Engineer: The target is the citrate lyase acyl carrier protein from Clostridia: MISSKAGTEEKNDCIIEMEPLNKGEGIKIEIESPIRKQFGRHIRNTVMEVLKERGIEDVKVRVIDKKALEFTIRARMETAIERSGGEKSETSANTFVCAGK

The starting antibody Fv, numbered sequentially along its heavy (HC) and light (LC) chains, is: VH: DVQLQESGPSLVKPSQTLSLTCSVTGDSVDDDDWSWIRKFPGNRLEYMGYVFDEEDIHYNPSLKSRISITRDTSKNQYYLDLNSVTTEDTATYYCANDLEYYWGQGTLVTVSA VL: DIVLTQSPATLSVTPGNSVSLSCRASQSIFNELHWYQQKSHESPRLLIKFASSLFSGIPSRFSGSGSGTDFTLSINSVETEDFGMYFCQQAFDLPYTFGGGTKLEIK

Predicted complex (target, then binder):
Amino acid sequence: MISSKAGTEEKNDCIIEMEPLNKGEGIKIEIESPIRKQFGRHIRNTVMEVLKERGIEDVKVRVIDKKALEFTIRARMETAIERSGGEKSETSANTFVCAGK
Amino acid sequence: DVQLQESGPSLVKPSQTLSLTCSVTGDSVDDDDWSWIRKFPGNRLEYMGYVFDEEDIHYNPSLKSRISITRDTSKNQYYLDLNSVTTEDTATYYCANDLEYYWGQGTLVTVSA
Amino acid sequence: DIVLTQSPATLSVTPGNSVSLSCRASQSIFNELHWYQQKSHESPRLLIKFASSLFSGIPSRFSGSGSGTDFTLSINSVETEDFGMYFCQQAFDLPYTFGGGTKLEIK
């Protein structure tokens, strides 16, 4: 697993930065958002859910948020994970590929 | 760079309302959370609350609805009102932005008869 | 409210020596702990965010460590401008809370 980045600083987007950690260091999440006080726990929970779904245990994730929707955060997380290991999603019909905007 | 500056009276009588203004430059009040924090004599810090907009405001329960935080985006300012003050409200009052990265210089308010 | 307990209350040090300051939380706050310096008659200055991330413009002699409930601020080779108060603050749950502070003073 290597360091990776996904997303942009544009309005309603976010940047996800992932950095692998040594085995046993666990998950470290840093959330920088103008709405952190209101939604910081929700953002953290979203990041944690994606990491658990992908079986990632030792990583630092930095979220630089510009008021992204939860769906956007999830999409940027999935992209950063793919870039970190070169992994391609080959999973079932439940894989969502954003075709739009 | 963001700059914050507190202004208001330095002396308030018990039972009155303490009213302070935070003037913000280098960023828009629209785009962030804006907080009030106070430091009591003896170096105890208390987070008072924040405002994001009219529907997204939080107040420390210890202030028991005596507190109101509001903003005026046309003036790029936000405000603290603390009702029914006592001498225990004597403190240095700071305004600060998201994650409290930038703080104002602080203004000492003394509550005294 | 989450209680942060800082120790020691006062720490006397000769410039050039290294020190460590402790902050303990009453419950796990993960890495949602920030360190501030405050000198007399100045506003607080952010040093370390998220327990271990150095804030922009802060000298590298400052470092932070810990997660969960136990956190440490370290100053390698203390300089004369480092004397003052140091506070930890949790940003995990509202209301945010601060530690009681550690005074760093010249020995």

Analyst: All structures and binding effects here are computed, and would need confirming by experiment.

Engineer: What does LC F50E do?

Analyst: LC Phe50 rests against target Glu30, Ile31 and Glu32. The mutant is far inferior by the score, with no reliable pose. It probably loses aromatic packing while putting a negative charge beside target acids.

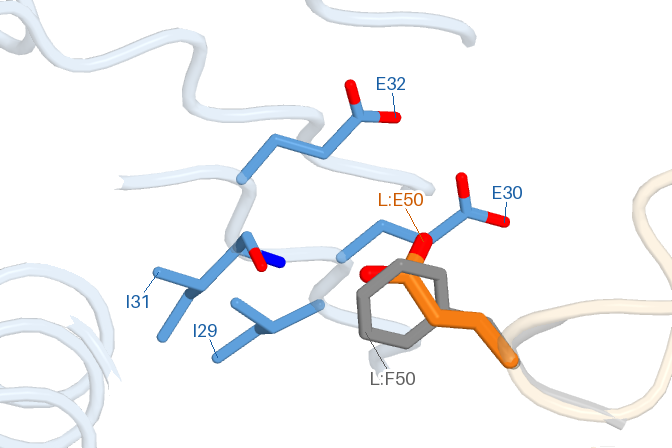
LC F50E overlaid on the earlier pose, with the old side chain gray, the new one orange and target Ile29 to Glu32 blue. Dashes in these pictures mark polar contacts in a single prediction; the text goes by what most predictions agree on, which may be fewer bonds.

Engineer: And HC D33Y/LC Y96Q?

Analyst: HC Asp33 forms a salt bridge with target Lys37 and a hydrogen bond with Gln38. LC Tyr96 lies against target Arg36 and Lys37, hydrogen-bonding to the arginine. By the score this pair is far inferior. Its placement is uncertain, and neither substitution can be blamed alone.

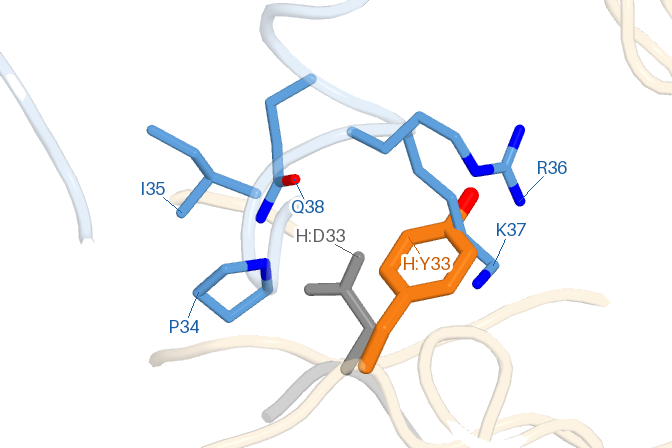
HC D33Y overlaid on the earlier pose, near target Pro34 to Gln38.

Engineer: What if HC D33S alone replaces that partner of target Lys37 and Gln38?

Analyst: It is superior by the score and becomes the working design. Serine hydrogen-bonds to the backbone of target Pro34, so a small polar group may fit better here than a charge.

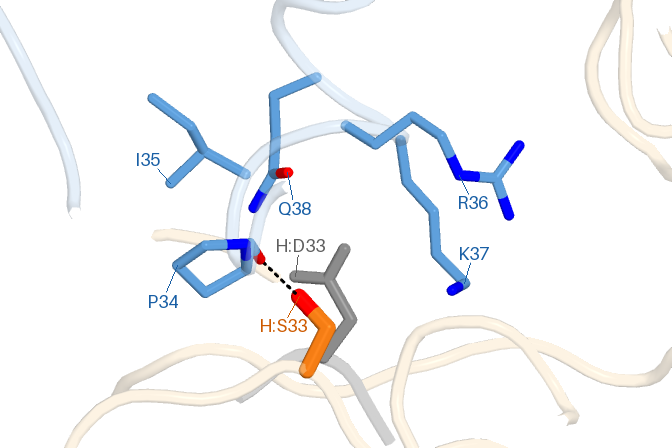
HC D33S beside target Pro34 to Gln38.

Engineer: How about HC Y50M?

Analyst: The tyrosine lies against target Lys37 and Gln38. Methionine is inferior by the score. It reaches only target Lys37, which loses its salt bridge to HC Glu100. A flexible chain probably supports this surface less well than a ring.

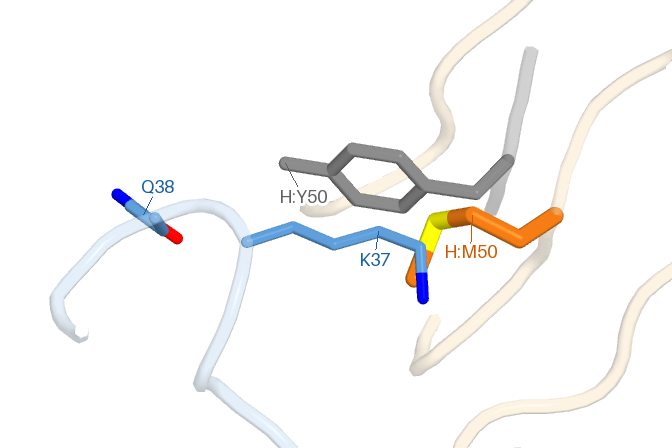
HC Y50M with target Lys37 and Gln38.

Engineer: What comes of LC S53T?

Analyst: The serine hydrogen-bonds to target Glu30 and Lys60. The score is essentially unchanged, so serine stays. Threonine makes the same bonds, presumably through the hydroxyl they share.

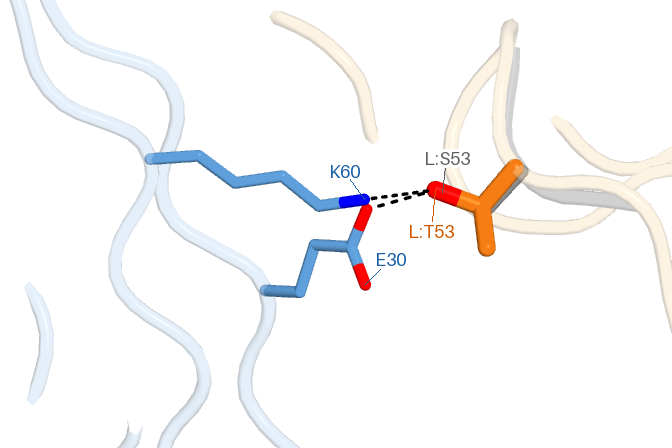
LC S53T with target Glu30 and Lys60.

Engineer: And HC Y50I, replacing the ring against target Lys37 and Gln38?

Analyst: That is far inferior by the score, and no dependable pose emerges. A short, branched side chain may be a poor substitute for a flat ring.

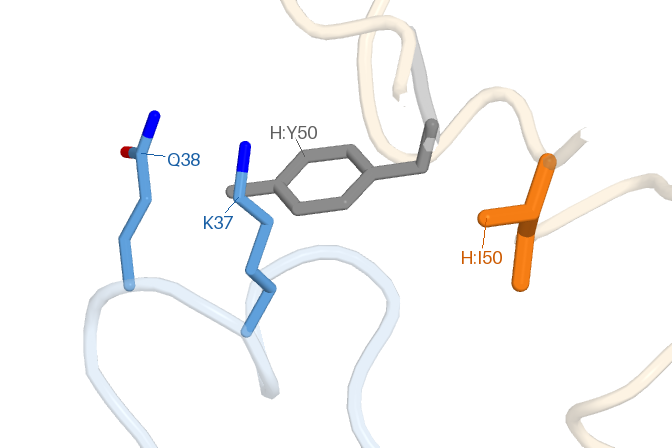
HC Y50I with target Lys37 and Gln38.

Engineer: What about HC Y50W/E100L?

Analyst: Besides that tyrosine, this replaces a glutamate that pairs with target Arg36 and Lys37. The score marks it far inferior. Tryptophan touches target Lys37 but not Gln38, and leucine finds no lasting contact. Lost charge pairing is a plausible cause, though it is not isolated.

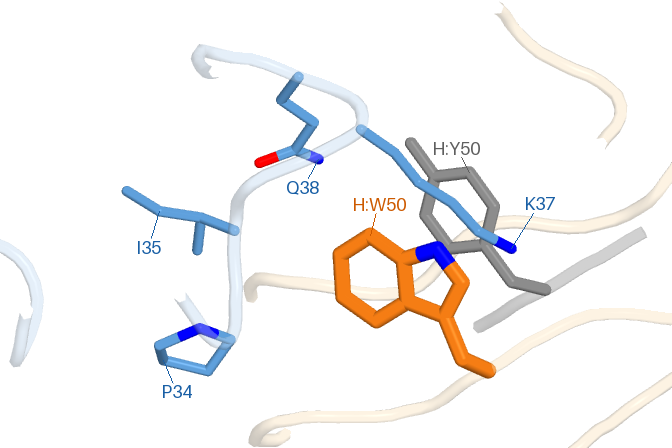
HC Y50W near target Pro34, Ile35, Lys37 and Gln38.

Engineer: How does HC Y50I/L99I fare?

Analyst: HC Tyr50 meets target Lys37 and Gln38, and HC Leu99 meets target Glu32 and Arg36. The mutant is far inferior by the score and cannot be placed reliably. HC Y50I does comparable harm alone, so the effect of HC L99I is unknown.

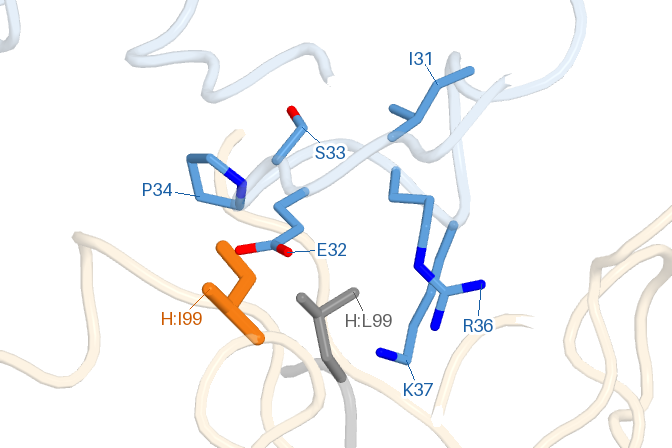
HC L99I overlaid on the earlier pose, near target Glu32 and Arg36.

Engineer: And HC Y50W/LC F30A?

Analyst: This replaces the same tyrosine and a phenylalanine that grazes target Arg44. It is about level by the score and is not kept. Tryptophan here covers both target Lys37 and Gln38, suggesting that another aromatic can serve. That casts suspicion on HC E100L in the earlier pair, without proving it responsible.

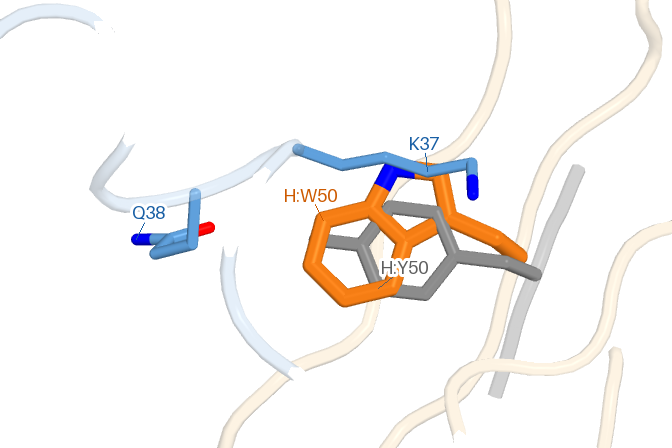
HC Y50W with target Lys37 and Gln38.

Engineer: What happens with HC D31T/S33L?

Analyst: HC Asp31 skims target Pro34 and Lys67, while HC Ser33 bonds to that proline's backbone. The result is far inferior by the score, without a trustworthy pose. Leucine lacks the hydroxyl and may crowd the site, but either substitution could contribute.

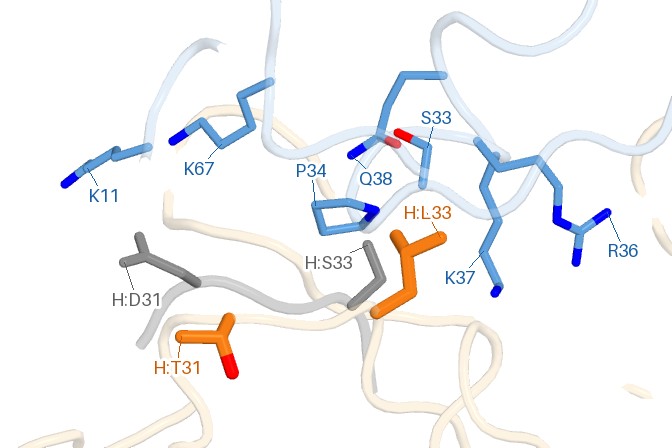
HC D31T/S33L overlaid on the earlier pose, near target Pro34, Lys37 and Lys67.

Engineer: And HC D31K, reversing the charge near target Pro34 and Lys67?

Analyst: By the score it is inferior. The lysine has no stable partner, and hydrogen bonds to target Pro34 and Gln38 disappear. Repulsion from target Lys67 may shift the loop.

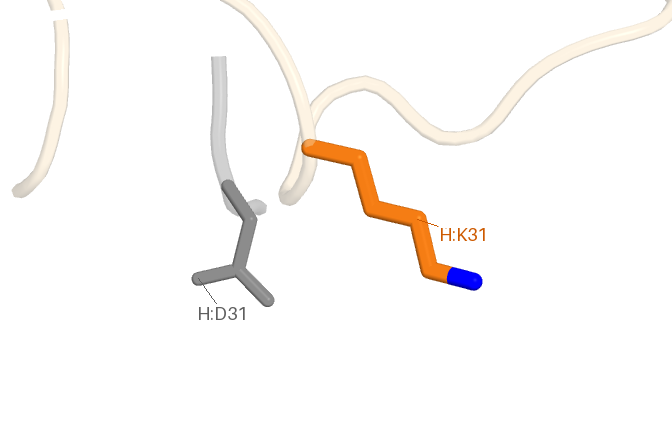
HC D31K with the old binder overlaid on the new pose and no target residue close enough to show.

Engineer: What does HC E55D/LC F30D give?

Analyst: HC Glu55 has no persistent contact, and LC Phe30 only brushes target Arg44. The pair is superior by the score, and both join the working design. Neither aspartate adds a direct contact, although the LC Phe92 backbone gains a hydrogen bond to target Arg41. Extra negative charge near these arginines may help, but the contacts do not settle the cause.

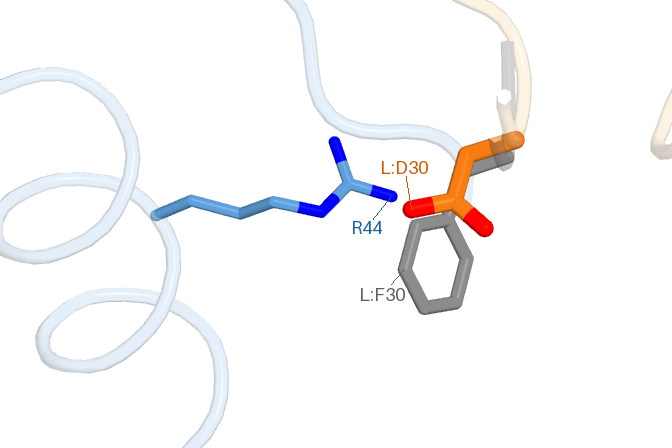
LC F30D beside target Arg44.

Engineer: How about LC F92Y?

Analyst: The phenylalanine leans on target Arg41 and bonds to it through the backbone. The score hardly moves, so phenylalanine remains. Tyrosine keeps both interactions, and its hydroxyl apparently adds little.

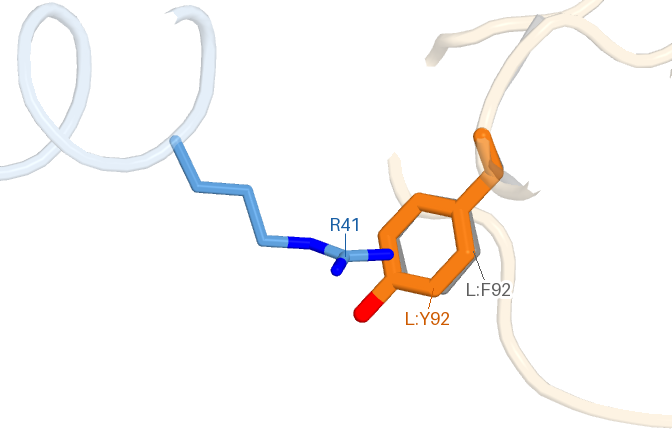
LC F92Y beside target Arg41.

Engineer: And HC F52Q/LC K49N?

Analyst: HC Phe52 covers target Pro34 and Ile35. LC Lys49 pairs with target Glu32, close to the like-charged Arg62. This mutant is inferior by the score. Glutamine retains only target Ile35, and asparagine holds no steady contact. Reduced packing, the missing salt bridge or both could account for it.

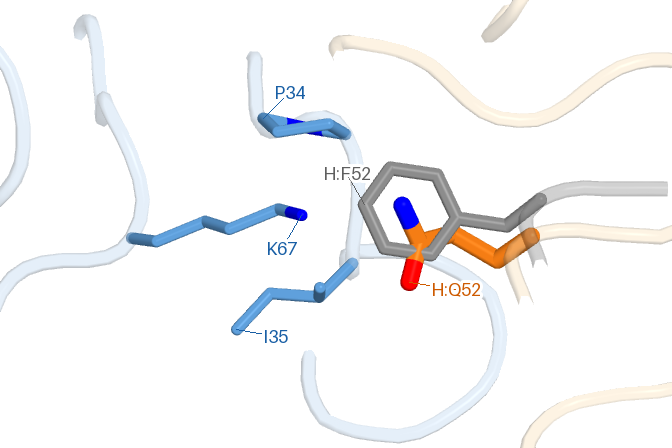
HC F52Q near target Pro34, Ile35 and Lys67.

Engineer: What about LC E32D?

Analyst: In the working design, this glutamate forms a salt bridge with target Arg36. Aspartate proves inferior by the score. The bridge survives, so the contacts do not explain the drop, though shorter reach might worsen its geometry.

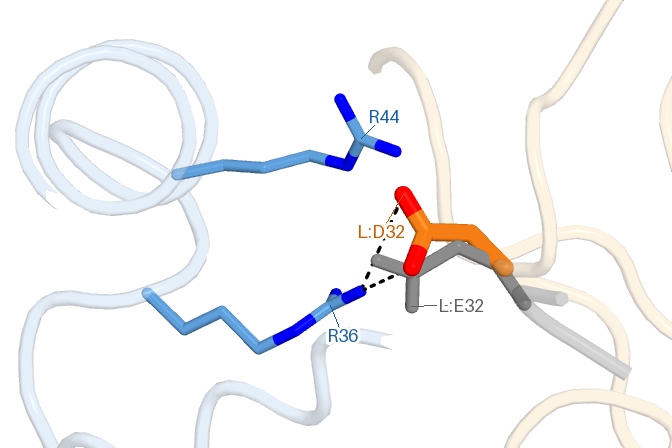
LC E32D with target Arg36 and Arg44.

Engineer: What does HC L99E do?

Analyst: The leucine now sits against target Glu32 and Ser33. Glutamate is superior by the score and enters the working design. It forms salt bridges with target Arg36 and Lys37, probably suiting that basic patch better than a hydrocarbon. HC Asp31 also pairs with target Lys67, and HC Ser33 moves its hydrogen bond from target Pro34 to Lys37.

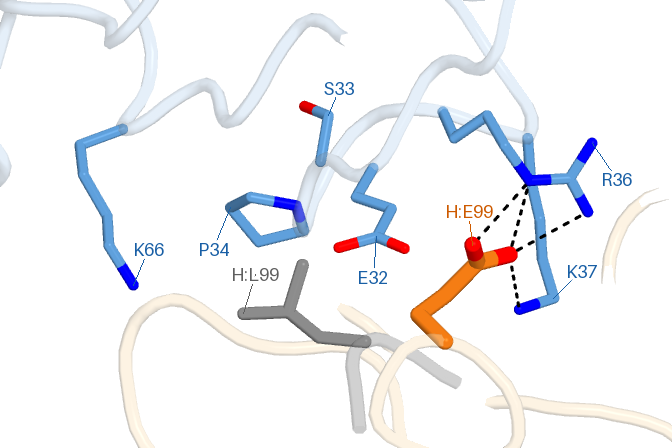
HC L99E near target Glu32, Ser33, Arg36 and Lys37.

Engineer: And HC E99F/LC K49R?

Analyst: That glutamate bridges target Arg36 and Lys37, and the lysine pairs with target Glu32. The combination is far inferior by the score. Arginine preserves the lysine's contacts, while phenylalanine spreads over target Glu32, Ser33, Pro34, Ile64 and Lys66. HC Asp31 loses target Lys67. Broader packing seemingly cannot replace the salt bridges, although arginine's share is not isolated.

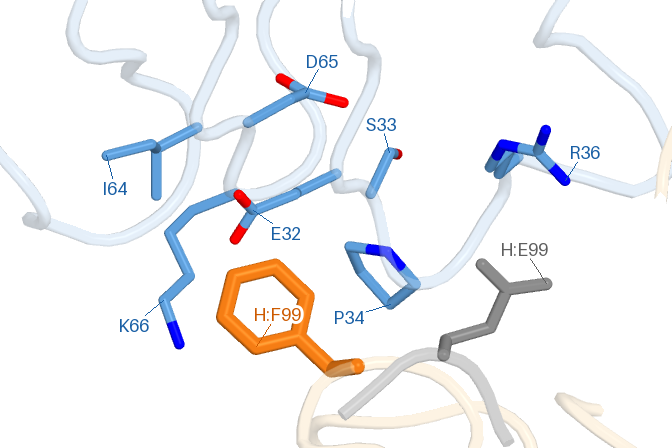
HC E99F near target Glu32, Pro34, Arg36, Ile64 and Lys66.

Engineer: How does HC F52Y/LC F92Y compare?

Analyst: HC Phe52 touches target Pro34 and Ile35, and the LC Phe92 backbone bonds to target Arg41. The mutant is comparable by the score and is not adopted. HC Tyr52 keeps target Ile35 and trades Pro34 for a hydrogen bond to Lys67. LC Tyr92 keeps its bond and adds packing against target Arg41. Gains and losses may cancel.

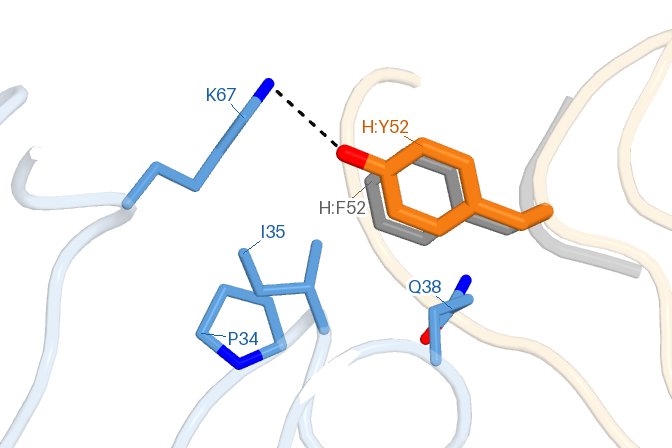
HC F52Y near target Pro34, Ile35, Gln38 and Lys67.

Engineer: Which design is best overall?

Analyst: The one carrying HC D33S/E55D/L99E and LC F30D, which has a confidently predicted interface and is far superior to the start by the score: VH: DVQLQESGPSLVKPSQTLSLTCSVTGDSVDDDSWSWIRKFPGNRLEYMGYVFDEDDIHYNPSLKSRISITRDTSKNQYYLDLNSVTTEDTATYYCANDEEYYWGQGTLVTVSA VL: DIVLTQSPATLSVTPGNSVSLSCRASQSIDNELHWYQQKSHESPRLLIKFASSLFSGIPSRFSGSGSGTDFTLSINSVETEDFGMYFCQQAFDLPYTFGGGTKLEIK

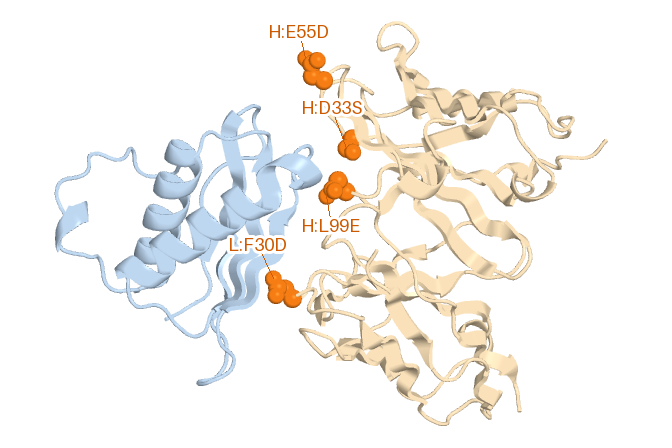
The whole final complex, with the target pale blue, the binder pale orange and side chains changed from the start as orange spheres.

Engineer: What does this target want from a binder?

Analyst: The predictions favor acids facing its basic residues, centered on target Arg36 and Lys37. HC Glu99 reaches both, with HC Asp98 at the lysine and LC Glu32 at the arginine. LC Asp93 pairs with target Arg41, and HC Asp31 with target Lys67.

They also favor aromatic packing, with HC position 50 against target Lys37 and LC Phe50 against target Glu30 and Glu32. HC Phe52, LC Tyr96 and LC Lys49 look worth keeping, though they change only in pairs. Serine suits HC position 33, and either serine or threonine suits LC position 53.

For predicted binding, avoid aliphatic replacements at HC position 50, an acid at LC position 50, a positive charge at HC position 31 and a shorter acid at LC position 32. Paired substitutions also argue, less firmly, against bulk at HC position 33 and against trading the acids at HC positions 99 and 100 for hydrophobic side chains.